Nanobody substitutions against excisionase

The target was excisionase from Pseudomonadota: MPTAGTPREFISTAQAAKQLGLSLGAVQQMVESGKLVAWKTAGGHRRIRQDSVDALLAQAQPSRTRGPRNAGEETDRFRVMVVEDDELLRHVYREALERWALPLDVRIFEHGLDALMAVGRQPPDLLITDLRMNGVNGFEMIRRLRDNPATLDIAIVVVSSLSAEEIEAEGGLPPDVVAYGKPVPFRELHGYVQALISLVRRQRVMASDIRADN

The starting nanobody, numbered sequentially along its chain: QVQLQESGGGLVQAGGSLTLSCAVSGLSSSELDFGWFRQAPGKEREFVAAILQDGDFTYYTDSVKGRFTISRDNAKNTVFLQMNSLKPEDTAVYYCAATDIRVRRSGSGKGKSNYWGQGTQVTVSS

In silico complex, binder last:
């Protein structure tokens, strides 16, 4: 381990997994691929550079303030993001949402990290996610979104097989997060999304009127 | 141990019909969501159809709507794909897939929630 310029901190694989909201296996994969910088101790344990974890976290969090939309944006479409690691359920989500015939822009992700990076580029109006997924800790993802002013206004729906007791053991969910059990209740979700579309459209009209005329 | 075994594939002329079966062992089919996927040579695997736990909700990719029907018989622990009006473009290995949507309500966070069969070949000749 080099000593020159060694103000750098190193953390364990478990600490990196917690900070990133990923499984231990996902972190190990990222080390093997070079996305995280690591070395092994004489005892065979991995030490991961904190700055490589921080760089990934910076890519995953939006840096821009989420403000009212400009008049030239696609203000008539409601942006939905779905995170689901099961291939069958991803296809079911796509077909179900299409059947609703609502003005939706739908993006479906297998991996929470990819979804978080996409949030940073273009925040959705609604995020639908599971709490337990391969390689993703949904609780940490939600906490990060609520801790950032640029993503604070994203509506979040959880669809999970976890019980209320299991959710409480992880520290619970923010009170503004709607939670459903599996199997996915598409009829209830349809009604909820319709209501959100109406609310968002009302807010956009009010914001446009304020800016255009005092 | 949950296992899925497809059967019913084979060679058929265009315009013909086949019924695929997916037998489930190790878990009751009433606890699962099911899908059929297919993979043609040199192409990525694609979604064909799904049937949710209740059997009230079915989903199909656009290229098979009106021609294919997914169904289940929980008493036989079996899922079916009826394929009518077959086209050469339907030639593929067909895979049965299942998801256990009740996995981990007790809080463990471990265990397998999805299963795949080994596939059955469907060949549609002109």
């Amino acid at each position: 381990m080099p000593t020159a310029g060694t103000p750098r901190e190193f953390i364990s694989t478990a600490q990196a997994a917690k900070q990133l909201g990923l499984s231990l296996g996902a972190v190990q994969q990222m080390v093997e691929s070079g996305k995280l910088v690591a070395w092994k101790t004489a005892g065979g344990h991995r030490r991961i550079r904190q700055d490589s974890v921080d760089a990934l976290l910076a890519q995953a969090q939006p840096s821009r303030t989420r403000g009212p939309r400009n008049a030239g944006e696609e203000t008539d479409r409601f942006r939905v993001m779905v995170v689901e690691d099961d291939e069958l359920l991803r296809h079911v989500y796509r077909e179900a949402l299409e059947r609703w015939a609502l003005p939706l822009d739908v993006r479906i992700f297998e991996h929470g990290l990819d979804a978080l990076m996409a949030v940073g580029r273009q925040p959705p109006d609604l995020l639908i996610t599971d709490l337990r997924m391969n390689g993703v800790n949904g609780f940490e993802m939600i906490r990060r979104l609520r801790d950032n002013p640029a993503t604070l206004d994203i509506a979040i729906v959880v669809v999970s097989s976890l019980s209320a007791e299991e959710i409480e053991a992880e520290g619970g969910l923010p009170p503004d997060v709607v939670a459903y059990g599996k199997p996915v209740p598409f009829r209830e979700l349809h009604g909820y999304v319709q209501a959100l579309i109406s609310l968002v459209r009302r807010q956009r009209v009010m914001a446009s009127d304020i800016r255009a005329d005092n | 141990q949950v296992q899925l075994q497809e059967s019913g594939g084979g060679l058929v002329q265009a315009g013909g019909s086949l019924t695929l079966s997916c037998a489930v062992s190790g878990l009751s089919s009433s606890e699962l969501d099911f899908g059929w996927f297919r993979q043609a040579p040199g192409k990525e695997r694609e979604f064909v159809a799904a049937i949710l736990q209740d059997g009230d909700f079915t989903y199909y990719t656009d290229s098979v709507k009106g021609r294919f029907t997914i169904s289940r018989d929980n008493a036989k622990n079996t899922v079916f794909l009826q394929m009518n009006s077959l086209k050469p473009e339907d030639t593929a290995v067909y895979y049965c897939a299942a998801t256990d949507i009740r996995v981990r309500r007790s809080g463990s966070g471990k265990g397998k929630s999805n299963y795949w069969g080994q596939g059955t070949q469907v060949t549609v000749s002109s």

All structures and binding outcomes here were predicted by computer, not measured.

1. The first variant carried R102N, in the binder's CDR3, where the arginine had no stable contact with the target. The substitution was predicted to be binding-neutral. The asparagine found no partner either, though binder R104 now lay against target L162 and binder R105 approached the like charge of target K182. The starting design remained the parent sequence.

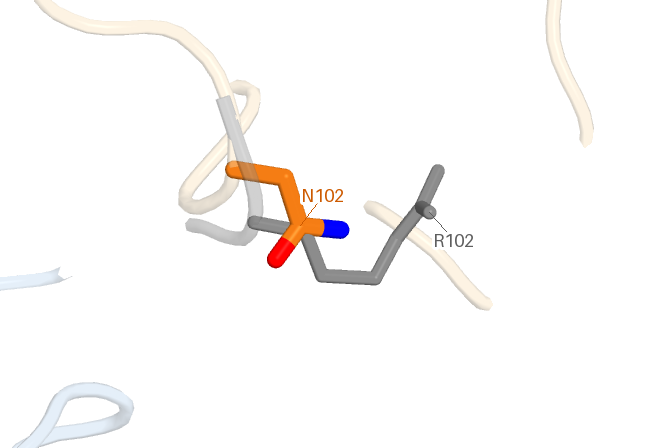
R102N, with the old side chain gray and the new one orange; target residues, blue in the close-ups, are too distant to be drawn here. These views use one predicted model apiece and draw its polar contacts as dashes; the description keeps to bonds found in a majority of the models.

2. R105Q replaced a CDR3 arginine that rested against target S161. With it included, the binder was expected to track the parent sequence closely. The glutamine made no lasting contact, suggesting that the arginine's had been worth little. It was not kept.

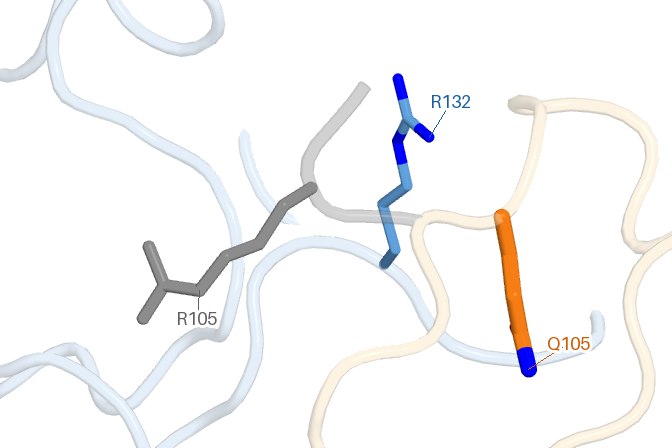
R105Q near target R132, with the old binder laid onto the new pose.

3. G35T+F57L+S108W changed all three loops. G35 in CDR1 grazed target L88, F57 in CDR2 grazed target R187, and S108 in CDR3 had no regular partner. Relative to the parent sequence, the combination seemed to strongly disfavor complex formation in the model, and it was dropped. No reliable pose emerged. Added bulk at 35 or 108 may have caused crowding, but no single substitution could be blamed.

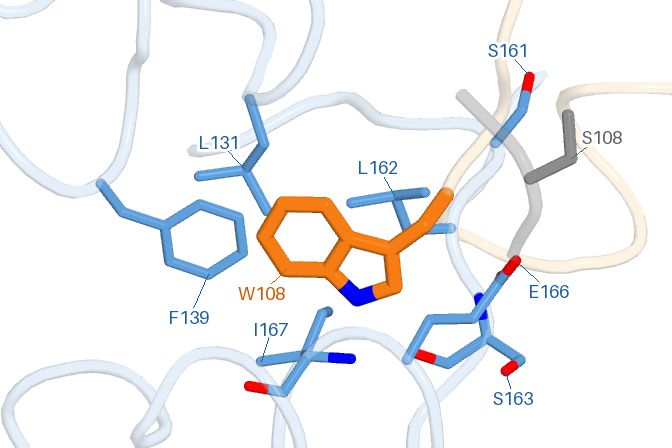
S108W laid onto the earlier pose, near target residues including F139, L162 and E166.

4. T99I altered a CDR3 threonine that lay against target D86 and hydrogen-bonded to it. Here the substitution sharply lowered predicted binding and was discarded. The variant could not be placed on the target with confidence. Isoleucine is branched like threonine but lacks the hydroxyl, so this version of the interface probably depended on that hydrogen bond.

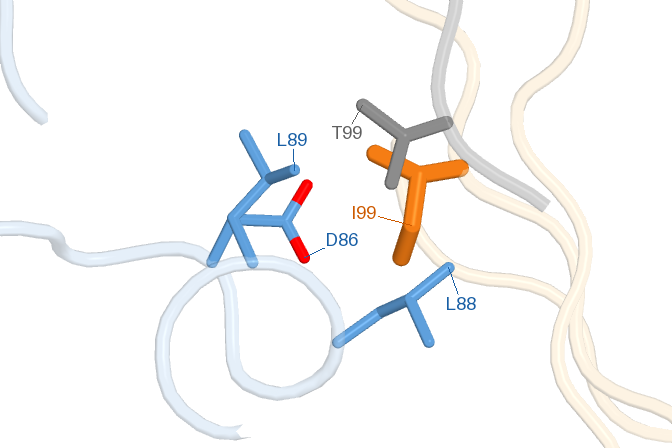
T99I beside target D86, L88 and L89.

5. Next came Y59M+R105T+S106I. Y59 in CDR2 spread across target V92, E95, A96 and R99, while in CDR3, R105 met target S161 and S106 brushed target E166. After these substitutions, the binder showed a large predicted loss in affinity, and the parent sequence stood. There was no trustworthy pose to inspect. Losing the tyrosine's broad contact with the helix was a plausible cause, though it was not tested alone.

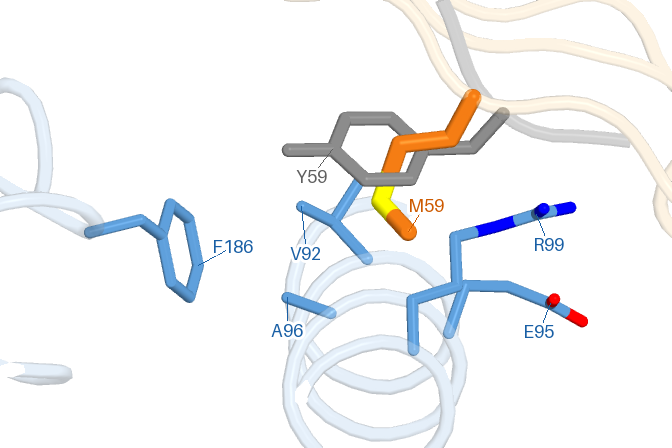
Y59M among target V92, E95, A96, R99 and F186.

6. I101P replaced a CDR3 isoleucine that leaned on target P183. With the parent sequence as the baseline, it raised predicted affinity and was carried forward. The proline only skimmed target S161 and K182, so contacts did not explain the gain. Its ring restricts the backbone and may have helped shape the loop in this background.

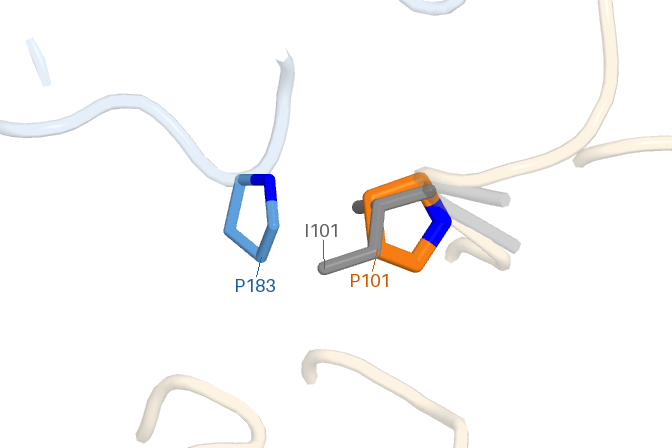
I101P beside target P183.

7. In T58N+S106N+G107P, the original T58 of CDR2 made a backbone hydrogen bond to target R99, and S106 and G107 of CDR3 lightly touched target N134. The combination was neutral for predicted binding and was not adopted. The hydrogen bond disappeared, and binder F57 took over from Y59 against target R99. N106 and P107 made only glancing contacts, mostly around target M133 and N134. Small gains and losses may have cancelled.

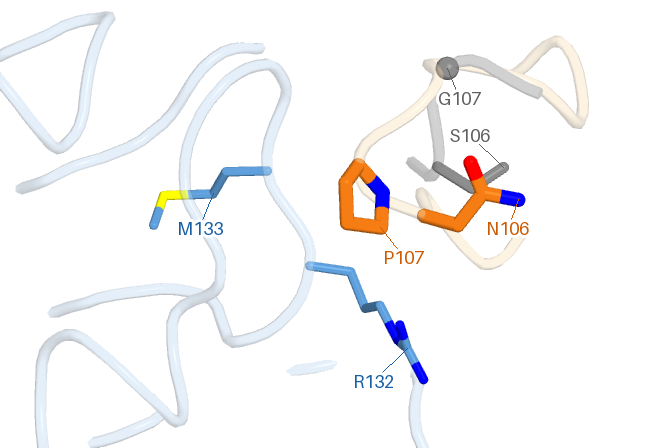
G107P and S106N near target R132 and M133, with the old binder laid onto the new pose.

8. T99A returned to the threonine bonded to target D86. With this substitution, the binder was expected to underperform the parent sequence, so the threonine stayed. The alanine scarcely reached target D86 and L88, and the pose shifted. Binder Y59 gained contact with target F186, and binder P101 a backbone hydrogen bond to target S161, but these apparently did not compensate. As with isoleucine, the missing hydroxyl was the likely problem.

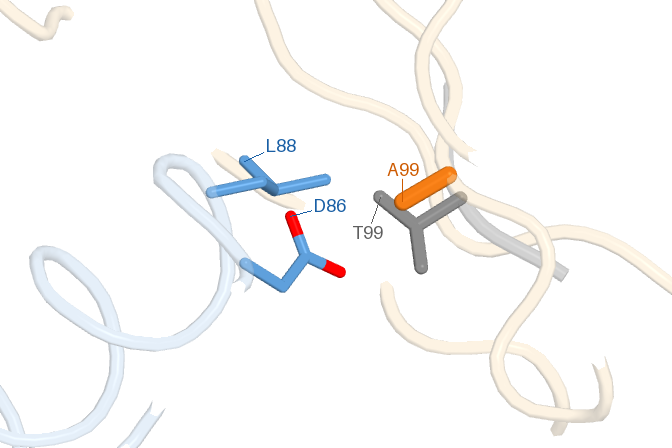
T99A beside target D86 and L88.

9. D33T changed a CDR1 aspartate at the fringe of target L88 and L89. Relative to the parent sequence, it seemed to favor complex formation in the model, and it joined I101P. The threonine settled against L88, and binder T99 gained contact with L89. A carboxylate is costly to bury beside leucines, so an uncharged side chain bearing a methyl group probably suited this patch better.

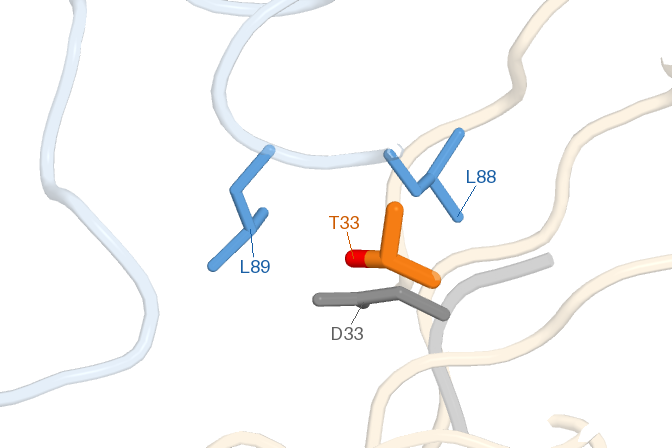
D33T beside target L88 and L89.

10. F34M+R102N+N114L involved three residues with only faint contacts: F34 in CDR1 with target L88, and R102 and N114 in CDR3 with target S161 and D86, respectively. Here the combination raised predicted binding and became the parent sequence. L114 fitted against target D86, while M34 stayed marginal and N102 just reached target K182. Binder D62 also came near the like charge of target E98. The leucine's packing offered a possible explanation, and R102N alone had earlier been neutral, but the credit could not be assigned.

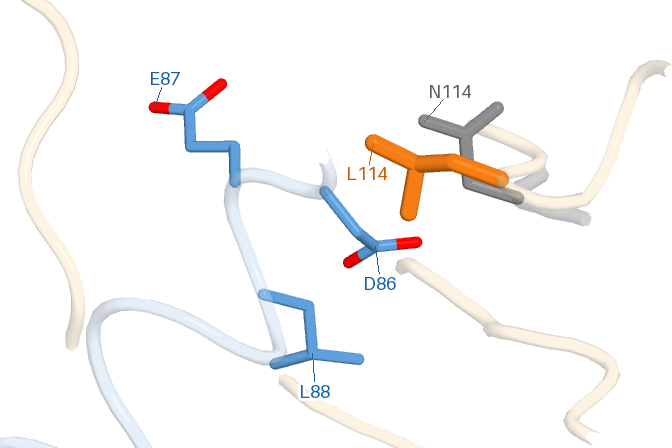
N114L beside target D86, E87 and L88.

11. V103A shortened a CDR3 valine whose backbone hydrogen-bonded to target S161. Afterwards, the binder showed parity in predicted affinity with the parent sequence. The alanine kept only a light touch on S161, so neither the bond nor the valine's bulk appeared essential. The valine was retained.

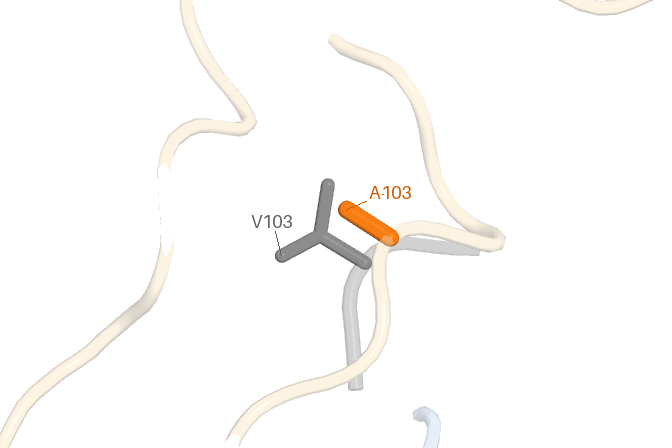
V103A, with no target residue close enough to be drawn.

12. G109R put a long, positive side chain at a CDR3 position with no consistent target contact. Against the parent sequence, it kept predicted affinity at baseline and was set aside. The arginine also went without a partner, presumably remaining in solvent.

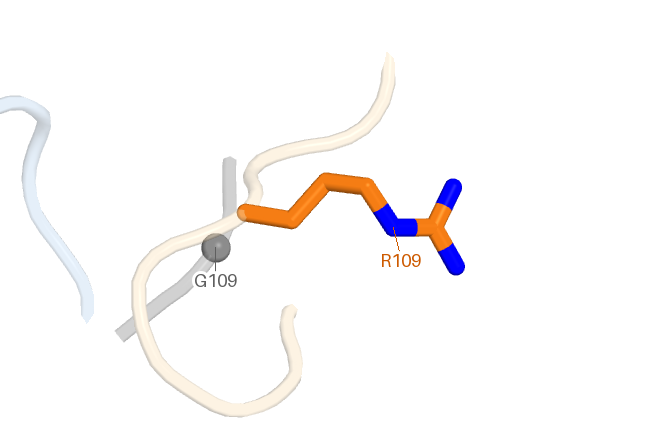
G109R, with no target residue within drawing range.

13. G109L placed a hydrophobic residue at that same unengaged position. It was predicted to be binding-neutral and was not kept. The leucine formed no steady contact, although binder V103 now nestled against target S161. With charge and hydrophobicity equally ineffective, position 109 appeared to lie outside the interface.

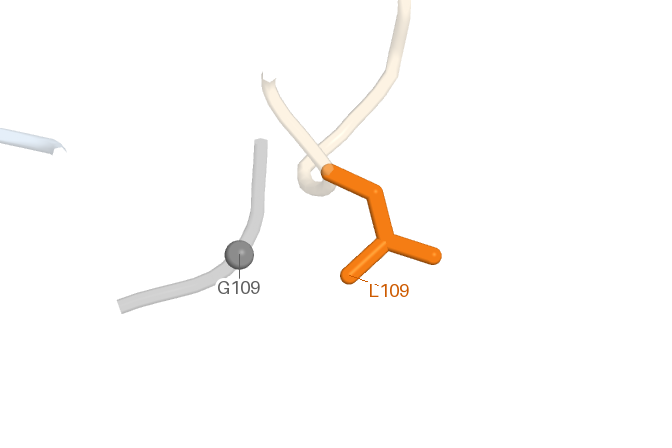
G109L, with no target residue near enough to appear.

14. P101I restored the original isoleucine, replacing a proline that by now sat against target K182 and P183. With the reversal included, the binder was expected to stay level with the parent sequence, and proline remained. The isoleucine kept both contacts and added a backbone hydrogen bond to target S161. Binder V103 also pressed against S161, and binder K112 formed salt bridges with target E84 and D85. These additions brought no net gain, and proline's earlier advantage seemed to depend on the surrounding sequence.

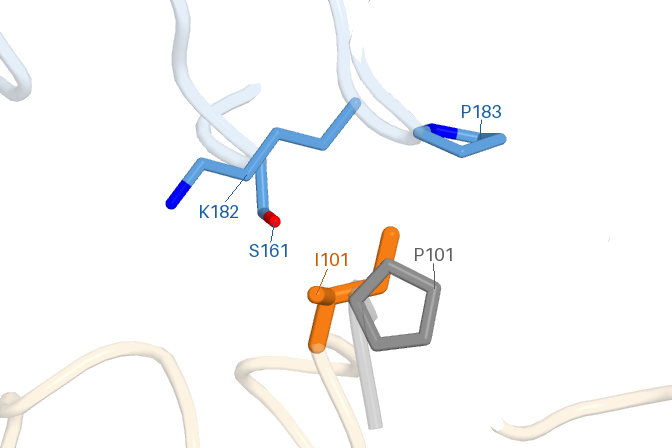
P101I beside target S161, K182 and P183.

15. In F57Y+Y59V+T99I, F57 had grazed target R187, Y59 had covered target V92, E95, A96 and R99, and T99 had bonded to target D86 while touching L89. Relative to the parent sequence, the combination seemed to leave modelled complex formation unaffected, and it was not adopted. Y57 lay against target A96 and F186, V59 kept the tyrosine's contacts except R99, and I99 met target D86, L88 and L89 without the hydrogen bond. Binder L114 lost its contact with target D86, as did binder W116 with target E87. T99I alone had been very damaging in the starting design, so the new packing, the substitutions carried forward, or both may have cushioned it.

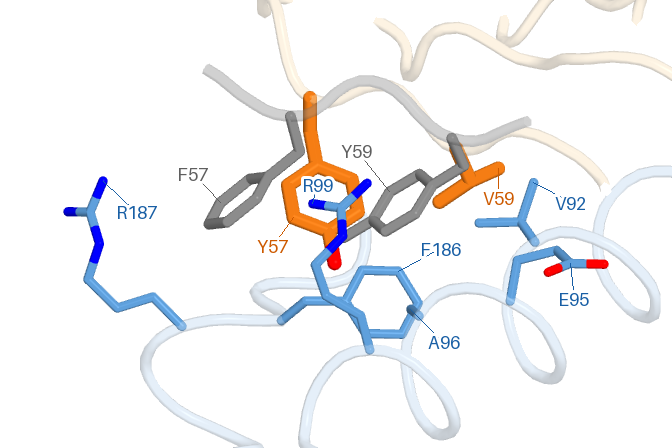
Y59V and F57Y near target V92, E95, A96, R99, F186 and R187.

16. L52R replaced a CDR2 leucine seated against target V92 and F186. Here the substitution lowered predicted binding and was discarded. The arginine stayed against F186 and hydrogen-bonded to the backbone of target V184, but lost V92. One new bond probably could not pay for lost packing and a charge in a hydrophobic site.

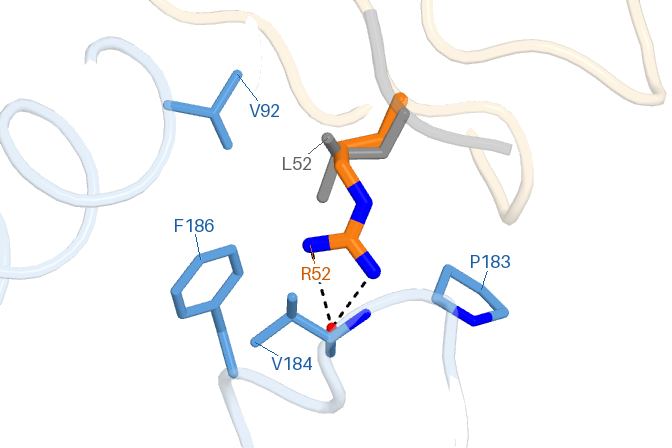
L52R among target V92, P183, V184 and F186.

The best design was variant 10, carrying D33T+F34M+I101P+R102N+N114L. Its modelled interface was confident, and it was predicted to bind far better than the starting nanobody.

Its sequence was: QVQLQESGGGLVQAGGSLTLSCAVSGLSSSELTMGWFRQAPGKEREFVAAILQDGDFTYYTDSVKGRFTISRDNAKNTVFLQMNSLKPEDTAVYYCAATDPNVRRSGSGKGKSLYWGQGTQVTVSS

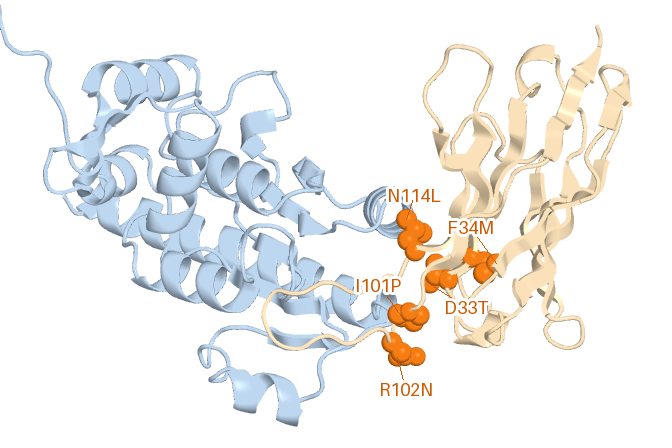
The final complex, with the target pale blue, the binder pale orange and side chains that differ from the start shown as orange spheres.

The predictions favored a binder that covered the target helix from E87 to R99 with largely nonpolar surfaces. Binder framework residues F37, F47 and W116 lay over its E87 to E95 stretch, and binder R45 formed a salt bridge with target E87, though none of these was varied. Beside them, the model preferred an uncharged threonine at binder 33 against target L88, and a hydrophobic leucine at binder 52 against target V92 and F186. Binder 59 covered the helix with tyrosine, with valine tolerated in one combination.

At target D86, the predictions favored a hydrogen-bonding threonine at binder 99, with leucine at 114 a plausible help. Proline at binder 101 suited target K182 and P183, although isoleucine eventually matched it. Individual substitutions at binder 102, 103, 105 and 109 made little difference. The changes to avoid, on these predictions, were a charge beside the hydrophobic patches at binder 33 or 52, and removal of the hydroxyl at 99 without compensation elsewhere.